Designing a minibinder against a histidine phosphotransferase

One arginine stands out on this target, a histidine phosphotransferase from Rhodobacterales. It places a positive charge beside a long, mostly hydrophobic helical surface, where an 84-residue minibinder is modelled to sit. All structures and binding outcomes here are predictions, with no experimental measurements behind them.

Target sequence: MTKQDRDLTALIGSRICHDLISPLGAIGNGVELLQLSGLGDSPEMALIAESVANANLRIRFFRVAFGAAAEGQSLAEREIRAVLAPGADGRKIEYDWQPAGDLPRMEVKLAFLALQCFETAMPWGGQVTITRQDGRWTMSARGDRLNVNADLWSLLSTANAEIDVPPAQVHFALIRPELQRQKRAAVVQTTDQTITLSF

Starting binder: MKKTPEEVLREILEEYRRQGGRVFPVNYNPSESLIEMLARIFREAKEKFKREAGRPPNPDDILDMLEFLLFLVAGILKEMKRRQ

Structure prediction before any mutation:
Amino acid sequence: MTKQDRDLTALIGSRICHDLISPLGAIGNGVELLQLSGLGDSPEMALIAESVANANLRIRFFRVAFGAAAEGQSLAEREIRAVLAPGADGRKIEYDWQPAGDLPRMEVKLAFLALQCFETAMPWGGQVTITRQDGRWTMSARGDRLNVNADLWSLLSTANAEIDVPPAQVHFALIRPELQRQKRAAVVQTTDQTITLSF
Amino acid sequence: MKKTPEEVLREILEEYRRQGGRVFPVNYNPSESLIEMLARIFREAKEKFKREAGRPPNPDDILDMLEFLLFLVAGILKEMKRRQ
């Protein structure tokens, strides 16, 4: 295991902890306030329960994107659609997942890494359409306003140690090595209002 | 009849095991807030993993620890609702 591989594993851990420990802390604070007030069956309790459900969906998403994916494993279509359902985990982006049936786990891992790259570019929401034909994936985003970081997106095609990748953006550091492991290459085309990624 | 906090936690752990969940050690400390307990459980799970596994935790290990903590919180919320 190289120093870069150990660094990426630690960076993934930092991303997961950062994204989930803060919500967990907020949930715990909410529970304690409800205990002090004695309002256990209240709109506040329902909101806290919803936050727990959203955090669990984020864990399931991260497990697909960051977890181990062995050759020959499949991921069920219903699991994919549940994790990507409209409004799941509080997300503003709608994913139009068009591939049918169960899919190779390794390919879905790549797709979920790519979806995070789109999420970074779409902080105001929008729609991403996902298709797969003959093992080739195409993902297209359209939004009124995109936030495309050219340095981060260049990492899909070219390694560059000078580009700093914070834990929140670790997916940009992971996707090209995973593409290489699966013998794929990314093609990215951007306009002011669209991003198209194929691999 | 009111269950003790330790009885509530034990029941939550038993249910998570029954569902096939990965359980981590929990020691109840009455002087801790819920947040303090969750933070301590997470830290202790990481330290135990480092000592016993002979490798650093991978992303799946970290996600297992966090999923466990969320199940604990969900169980506590369910108990609070039942006591109404």
């Amino acid at each position: 295991m190289t120093k870069q591989d150990r660094d990426l594993t630690a960076l993934i851990g930092s991303r997961i902890c950062h994204d989930l420990i803060s919500p967990l802390g907020a949930i715990g604070n909410g529970v304690e306030l409800l205990q002090l007030s004695g309002l256990g069956d209240s709109p506040e309790m329902a909101l806290i329960a919803e936050s727990v459900a959203n955090a669990n969906l984020r864990i399931r998403f991260f497990r697909v994107a960051f977890g181990a994916a062995a050759e020959g494993q499949s991921l069920a279509e219903r699991e994919i659609r549940a994790v990507l359902a409209p409004g799941a985990d509080g997300r503003k982006i709608e994913y139009d997942w068009q591939p049918a049936g169960d899919l190779p786990r390794m390919e879905v891992k790549l797709a979920f890494l790519a979806l995070q790259c789109f999420e970074t570019a779409m902080p105001w929401g929008g729609q991403v359409t996902i298709t797969r034909q003959d093992g080739r994936w195409t993902m297209s985003a359209r939004g009124d306003r995109l936030n495309v970081n050219a340095d981060l997106w260049s990492l899909l095609s070219t390694a560059n140690a000078e580009i700093d990748v914070p834990p929140a953006q670790v997916h940009f550091a992971l996707i090209r090595p995973e593409l290489q492991r699966q013998k794929r290459a990314a093609v990215v085309q951007t306009t002011d209002q669209t991003i198209t990624l194929s691999f | 009849m009111k269950k003790t906090p330790e009885e509530v936690l034990r029941e939550i752990l038993e249910e998570y095991r029954r569902q096939g969940g990965r359980v981590f050690p929990v020691n109840y400390n009455p002087s801790e807030s819920l947040i303090e307990m969750l933070a301590r459980i997470f830290r202790e799970a990481k330290e135990k993993f480092k000592r016993e596994a002979g490798r650093p935790p991978n992303p799946d290990d970290i996600l297992d620890m966090l999923e466990f903590l969320l199940f604990l919180v969900a169980g506590i919320l369910k108990e609070m609702k039942r006591r109404q």

That arginine is the target's R63, and it forms salt bridges with D60, D64 and E67 on the binder's third helix. The same helix lays nonpolar side chains along the target, from P59 to M80, while the binder's second helix adds L34, I35 and F42. Each candidate is compared with its parent, the best design so far.

1. Q: What does L34->W do in the binder's second helix? A: Predicted affinity falls, and the parent stays. The leucine rests against the target's G28, V31 and E32, with a backbone hydrogen bond to E32, whereas the tryptophan finds no lasting contact. The binder shifts, and its I35 moves from the target's G28 and N29 to L34 and Q35. The indole is probably too bulky for such a close approach between helices.

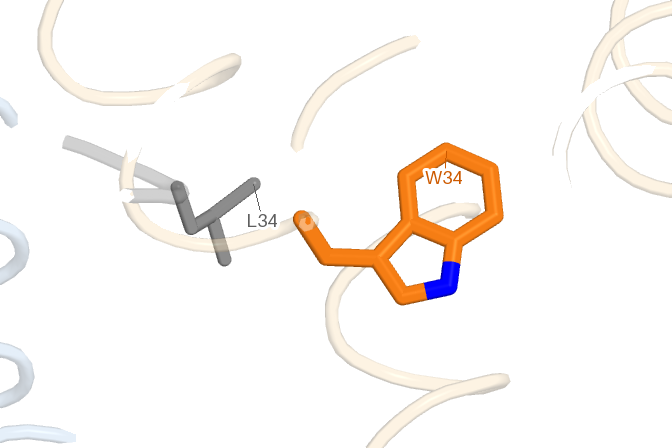
L34->W with the old binder laid onto the new pose, the old side chain gray and the new one orange; target residues, blue in close-ups, are too distant to be drawn here. Dashes in these pictures mark polar contacts in a single prediction; the text goes by what most predictions agree on, which may be fewer bonds.

2. Q: How does M80->I fare, near the end of the third helix? A: The modelled interface improves, and this candidate becomes the parent. Isoleucine keeps methionine's contacts with the target's L34, Q35 and M45 but gives up V31, which the binder's I76 picks up. Binder L77 also reaches target A49, though binder L34 stops packing against target E32. A shorter, less flexible side chain may let this end of the helix settle more snugly.

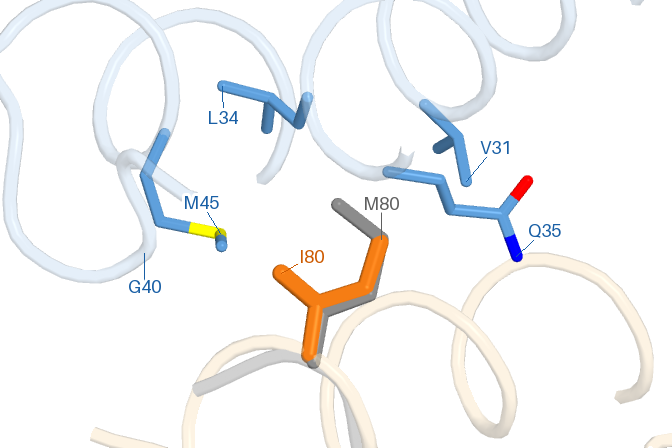
M80->I with the target's V31, L34, Q35, G40 and M45.

3. Q: What comes of L34->R/L63->V/K81->I, spread over the second and third helices? A: The calculation strongly disfavors the combination, and it is dropped. No reliable pose emerges, so only the old contacts offer clues. In the parent, binder L34 lies against target G28 and V31, binder L63 nestles among target I16, I59, F62 and R63, and binder K81 only grazes the surface. Charging one leucine site and shortening the other could both cost hydrophobic packing, but no single change can be blamed.

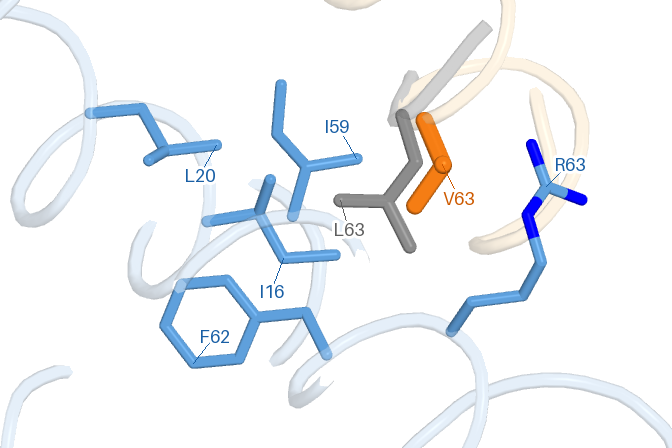
L63->V with the target's I16, L20, I59, F62 and R63.

4. Q: What happens when I80->F puts a ring late in the third helix? A: The candidate is predicted to bind worse, so isoleucine stays. Phenylalanine still touches the target's L34, but trades Q35 and M45 for G38, L39 and G40 in the neighboring loop. Contacts from binder E67 to target I59 and from binder I76 to target V31 also disappear. The ring may be too large to sit where isoleucine does.

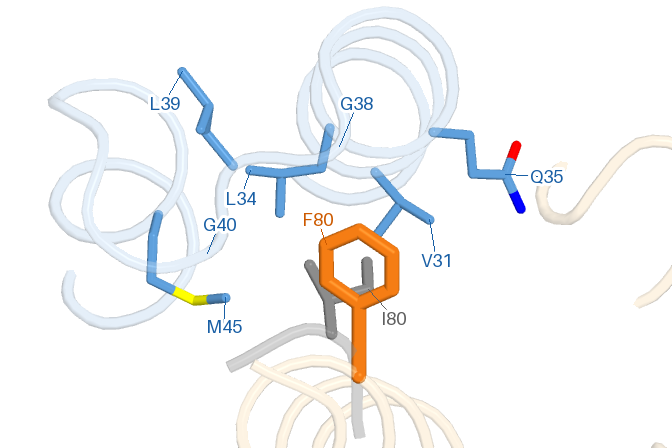
I80->F with the target's L34, Q35, G38, L39, G40 and M45.

5. Q: How does the binder respond to L34->Y/I62->N/L77->V? A: Predicted affinity falls sharply, and none of the changes is kept. The binder cannot be placed with confidence. In the parent, its L34 meets target G28 and V31, its I62 meets target I16, and its L77 spans target V31, M45, I48 and A49. These three aliphatic side chains become bulkier, polar and shorter, respectively, and any of those changes might explain the loss.

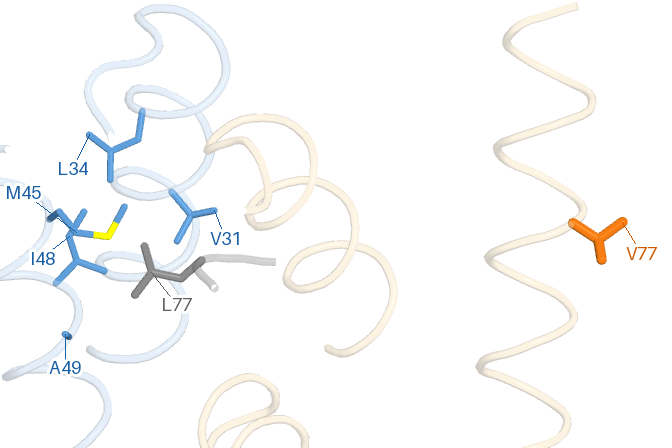
L77->V, laid onto the parent's pose, with the target's V31, L34, M45, I48 and A49.

6. Q: What about P59->E, at the start of the third helix? A: The modelled interface deteriorates badly, and proline is retained. Glutamate keeps proline's contacts with the target's I12 and F66 and adds I16, while the distant binder I76 loses target V31. The contacts alone hardly explain so large a drop. Plausibly, a carboxylate is costly against this oily patch, and proline's rigid ring helps set the start of the helix.

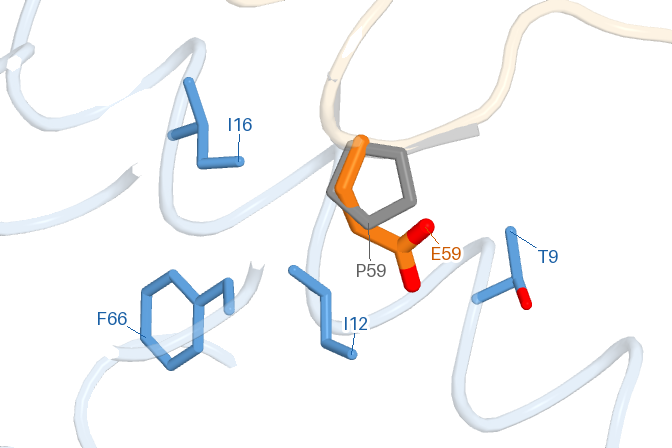
P59->E with the target's T9, I12, I16 and F66.

7. Q: What does I62->L do, one turn along that helix? A: The calculation favors it, making it the new parent. Isoleucine leans on the target's I16, whereas leucine lies against G13. The two are isomers, but leucine branches farther from the backbone, which may help it fill the hollow over a glycine. Its greater preference for helices could also contribute.

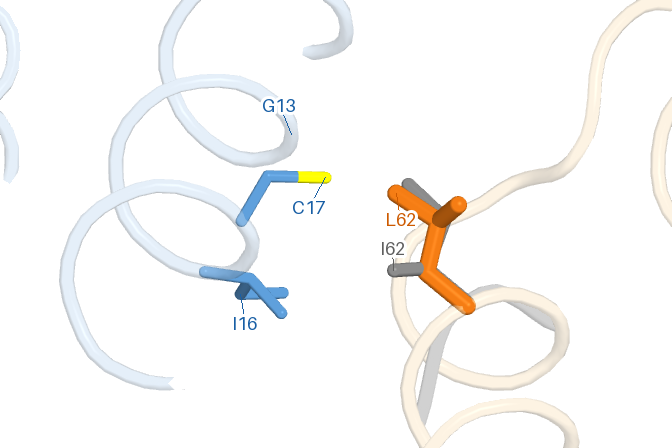
I62->L with the target's G13, I16 and C17.

8. Q: How does F42->W turn out in the second helix? A: This candidate is predicted to bind far worse and is set aside. Phenylalanine touches the target's I21 in the parent, and tryptophan reaches both I21 and C17. Along the third helix, binder L70 swaps target V52 for L24 and I59, binder E67 loses target I59, and binder V73 loses target I27. The larger ring may gain its local contact by unsettling the neighboring helix.

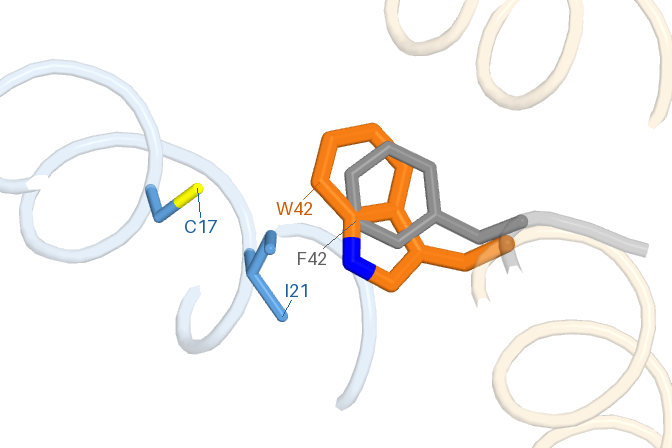
F42->W with the target's C17 and I21.

9. Q: What follows from L66->F, in the body of the third helix? A: Predicted affinity is about the same, so the parent stands. Leucine contacts the target's L20, while phenylalanine spreads across I16, C17, L20, I21 and L24. Farther along, binder I80 loses target L34. There seems to be room for a ring on this hydrophobic patch, but touching more residues brings no clear computed benefit.

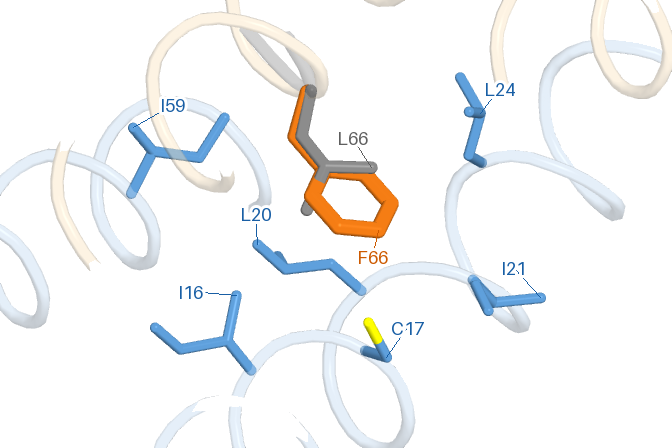
L66->F with the target's I16, C17, L20, I21 and L24.

10. Q: What is the effect of Q84->R, at the binder's C-terminus? A: The calculation has no real preference, and glutamine stays. Either side chain rests against G40 in a target loop. The target's D41 is close by, but the arginine forms no salt bridge with it, perhaps because an exposed chain end is too mobile to hold one.

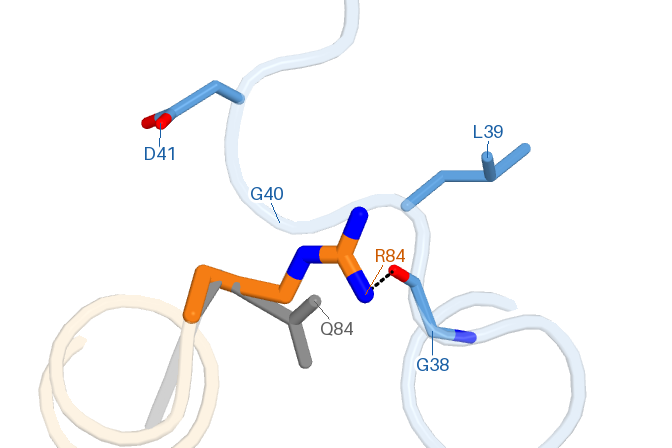
Q84->R with the target's G38, L39, G40 and D41.

11. Q: How does I80->F fare now that the parent carries L62? A: It is again disfavored by the calculation and discarded. This time the ring keeps all of isoleucine's partners, the target's L34, Q35 and M45, and adds G38, L39 and G40. However, binder V73 loses target I27 and V31, and binder I76 loses V31 too. That I76 contact goes in both phenylalanine candidates, suggesting that the ring props up the preceding stretch of helix.

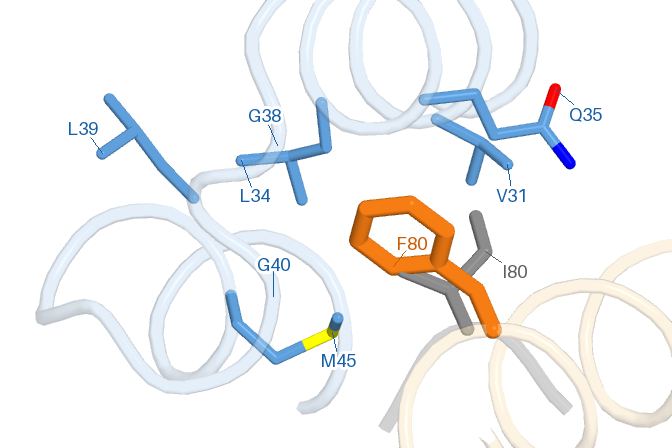
I80->F with the target's V31, L34, Q35, G38, L39, G40 and M45.

12. Q: What do I35->V/M65->I/L66->F do together? A: Predicted affinity rises, and all three pass into the parent. On the second helix, valine keeps isoleucine's contacts with the target's G28 and N29. Binder position 65 has no persistent target contact before or after. The new phenylalanine again extends from target L20 to I16, C17, I21 and L24, and binder L62 gains target C17. Since L66->F alone is neutral on the same parent, the gain probably needs at least one companion change, with or without the ring. The contacts do not reveal which.

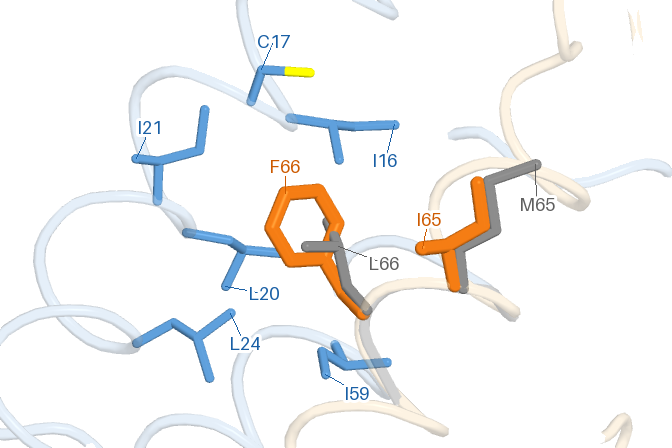
L66->F and M65->I with the target's I16, C17, L20, I21 and L24.

13. Q: Where does D64->Y/A74->L/I80->H, all on the third helix, leave the design? A: The modelled interface deteriorates, so the parent is unchanged. Tyrosine merely brushes the target's R63, where aspartate makes a salt bridge, and binder D60 loses its bridge to R63 as well. Leucine makes fuller contact with target V52 than alanine does. Histidine hydrogen-bonds to the backbone of target L34 and L39, and exchanges M45 for G38. The lost charge pairing is a plausible cause, though these changes are not tested separately.

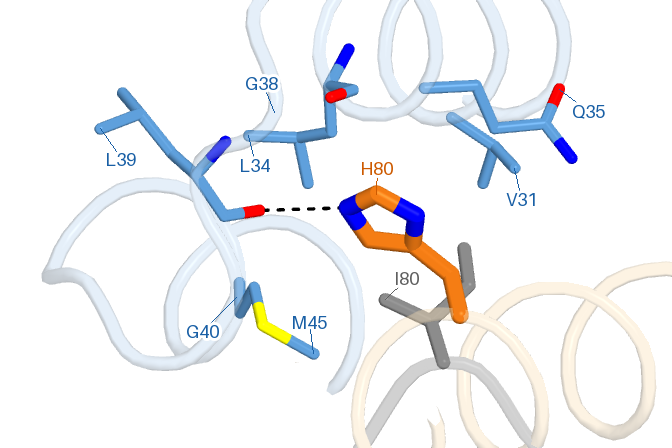
I80->H with the target's L34, Q35, G38, L39 and M45.

14. Q: What results from S33->N/L77->I/K81->N? A: The trio is predicted to bind worse and is not carried forward. In a binder loop, N33 settles against the target's E32, which serine only skims, and binder position 81 stays marginal. Isoleucine at 77 holds target V31 and M45 but misses leucine's I48 and A49. Binder V35 gains a backbone hydrogen bond to target E32, yet binder V73, I76 and I80 lose target I27, V31 and L34, respectively. Packing appears to loosen around position 77.

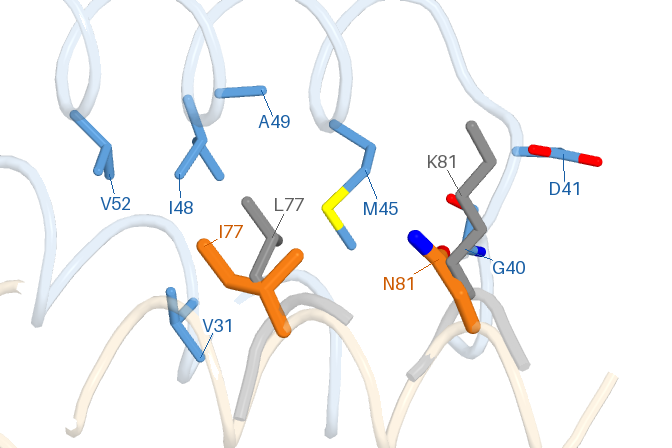
L77->I and K81->N with the target's V31, G40, D41, M45, I48 and A49.

15. Q: What does S33->N do by itself? A: Predicted affinity holds roughly level, and serine stays. Asparagine again meets the target's E32, while binder L34 stops packing against it, so one contact may simply replace another. This points to L77->I, K81->N or their combination as the likely trouble in the previous candidate, with the lost contacts making L77->I the stronger suspect.

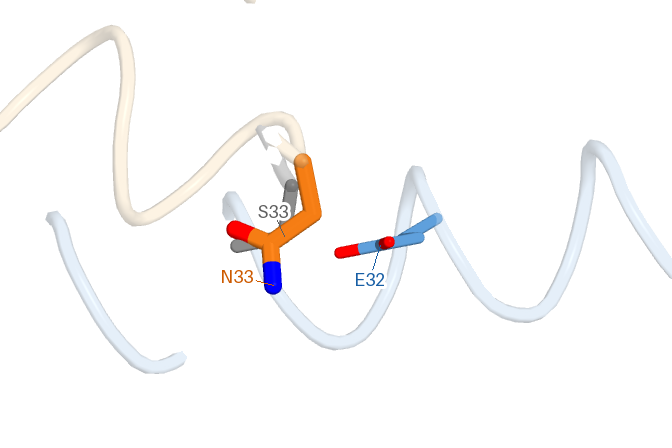
S33->N with the target's E32.

The best design overall is candidate 12, which carries I35->V/I62->L/M65->I/L66->F/M80->I. It is predicted to bind far better than the starting binder, and its interface is modelled with confidence.

Final binder: MKKTPEEVLREILEEYRRQGGRVFPVNYNPSESLVEMLARIFREAKEKFKREAGRPPNPDDLLDIFEFLLFLVAGILKEIKRRQ

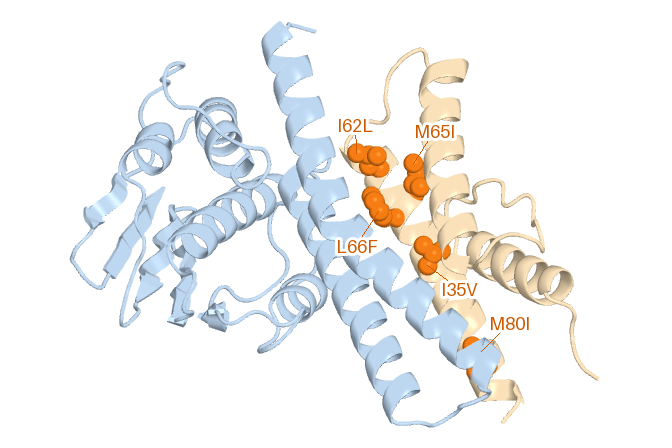
The final complex, with the target pale blue, the binder pale orange and the side chains that differ from the start as orange spheres.

For this target, the predictions favor a long helix with a closely fitted hydrophobic face. On the binder, that means P59 against target I12 and F66, L62 over target G13, and L63 among target I16, I59 and F62. Binder position 66 accepts leucine or phenylalanine, with the ring appearing alongside V35 and I65 in the best design. Binder L69, L70, V73 and I76 continue the face, leading to a leucine at 77 that reaches target I48 and A49 and a compact isoleucine at 80. The favored designs also keep acidic D60, D64 and E67 around the target's R63, and L34 and F42 on the binder's second helix. Binder loop positions 33 and 84 tolerate the polar swaps tried.

The calculation disfavors tryptophan at binder position 34 or 42, phenylalanine at 80 and glutamate at 59. Replacing L63, D64 or L77, or making position 62 polar, also looks risky, although that evidence comes only from combined changes. Overall, the predictions favor side chains that fit while leaving their neighbors' packing intact, even when a larger one would touch more of the target.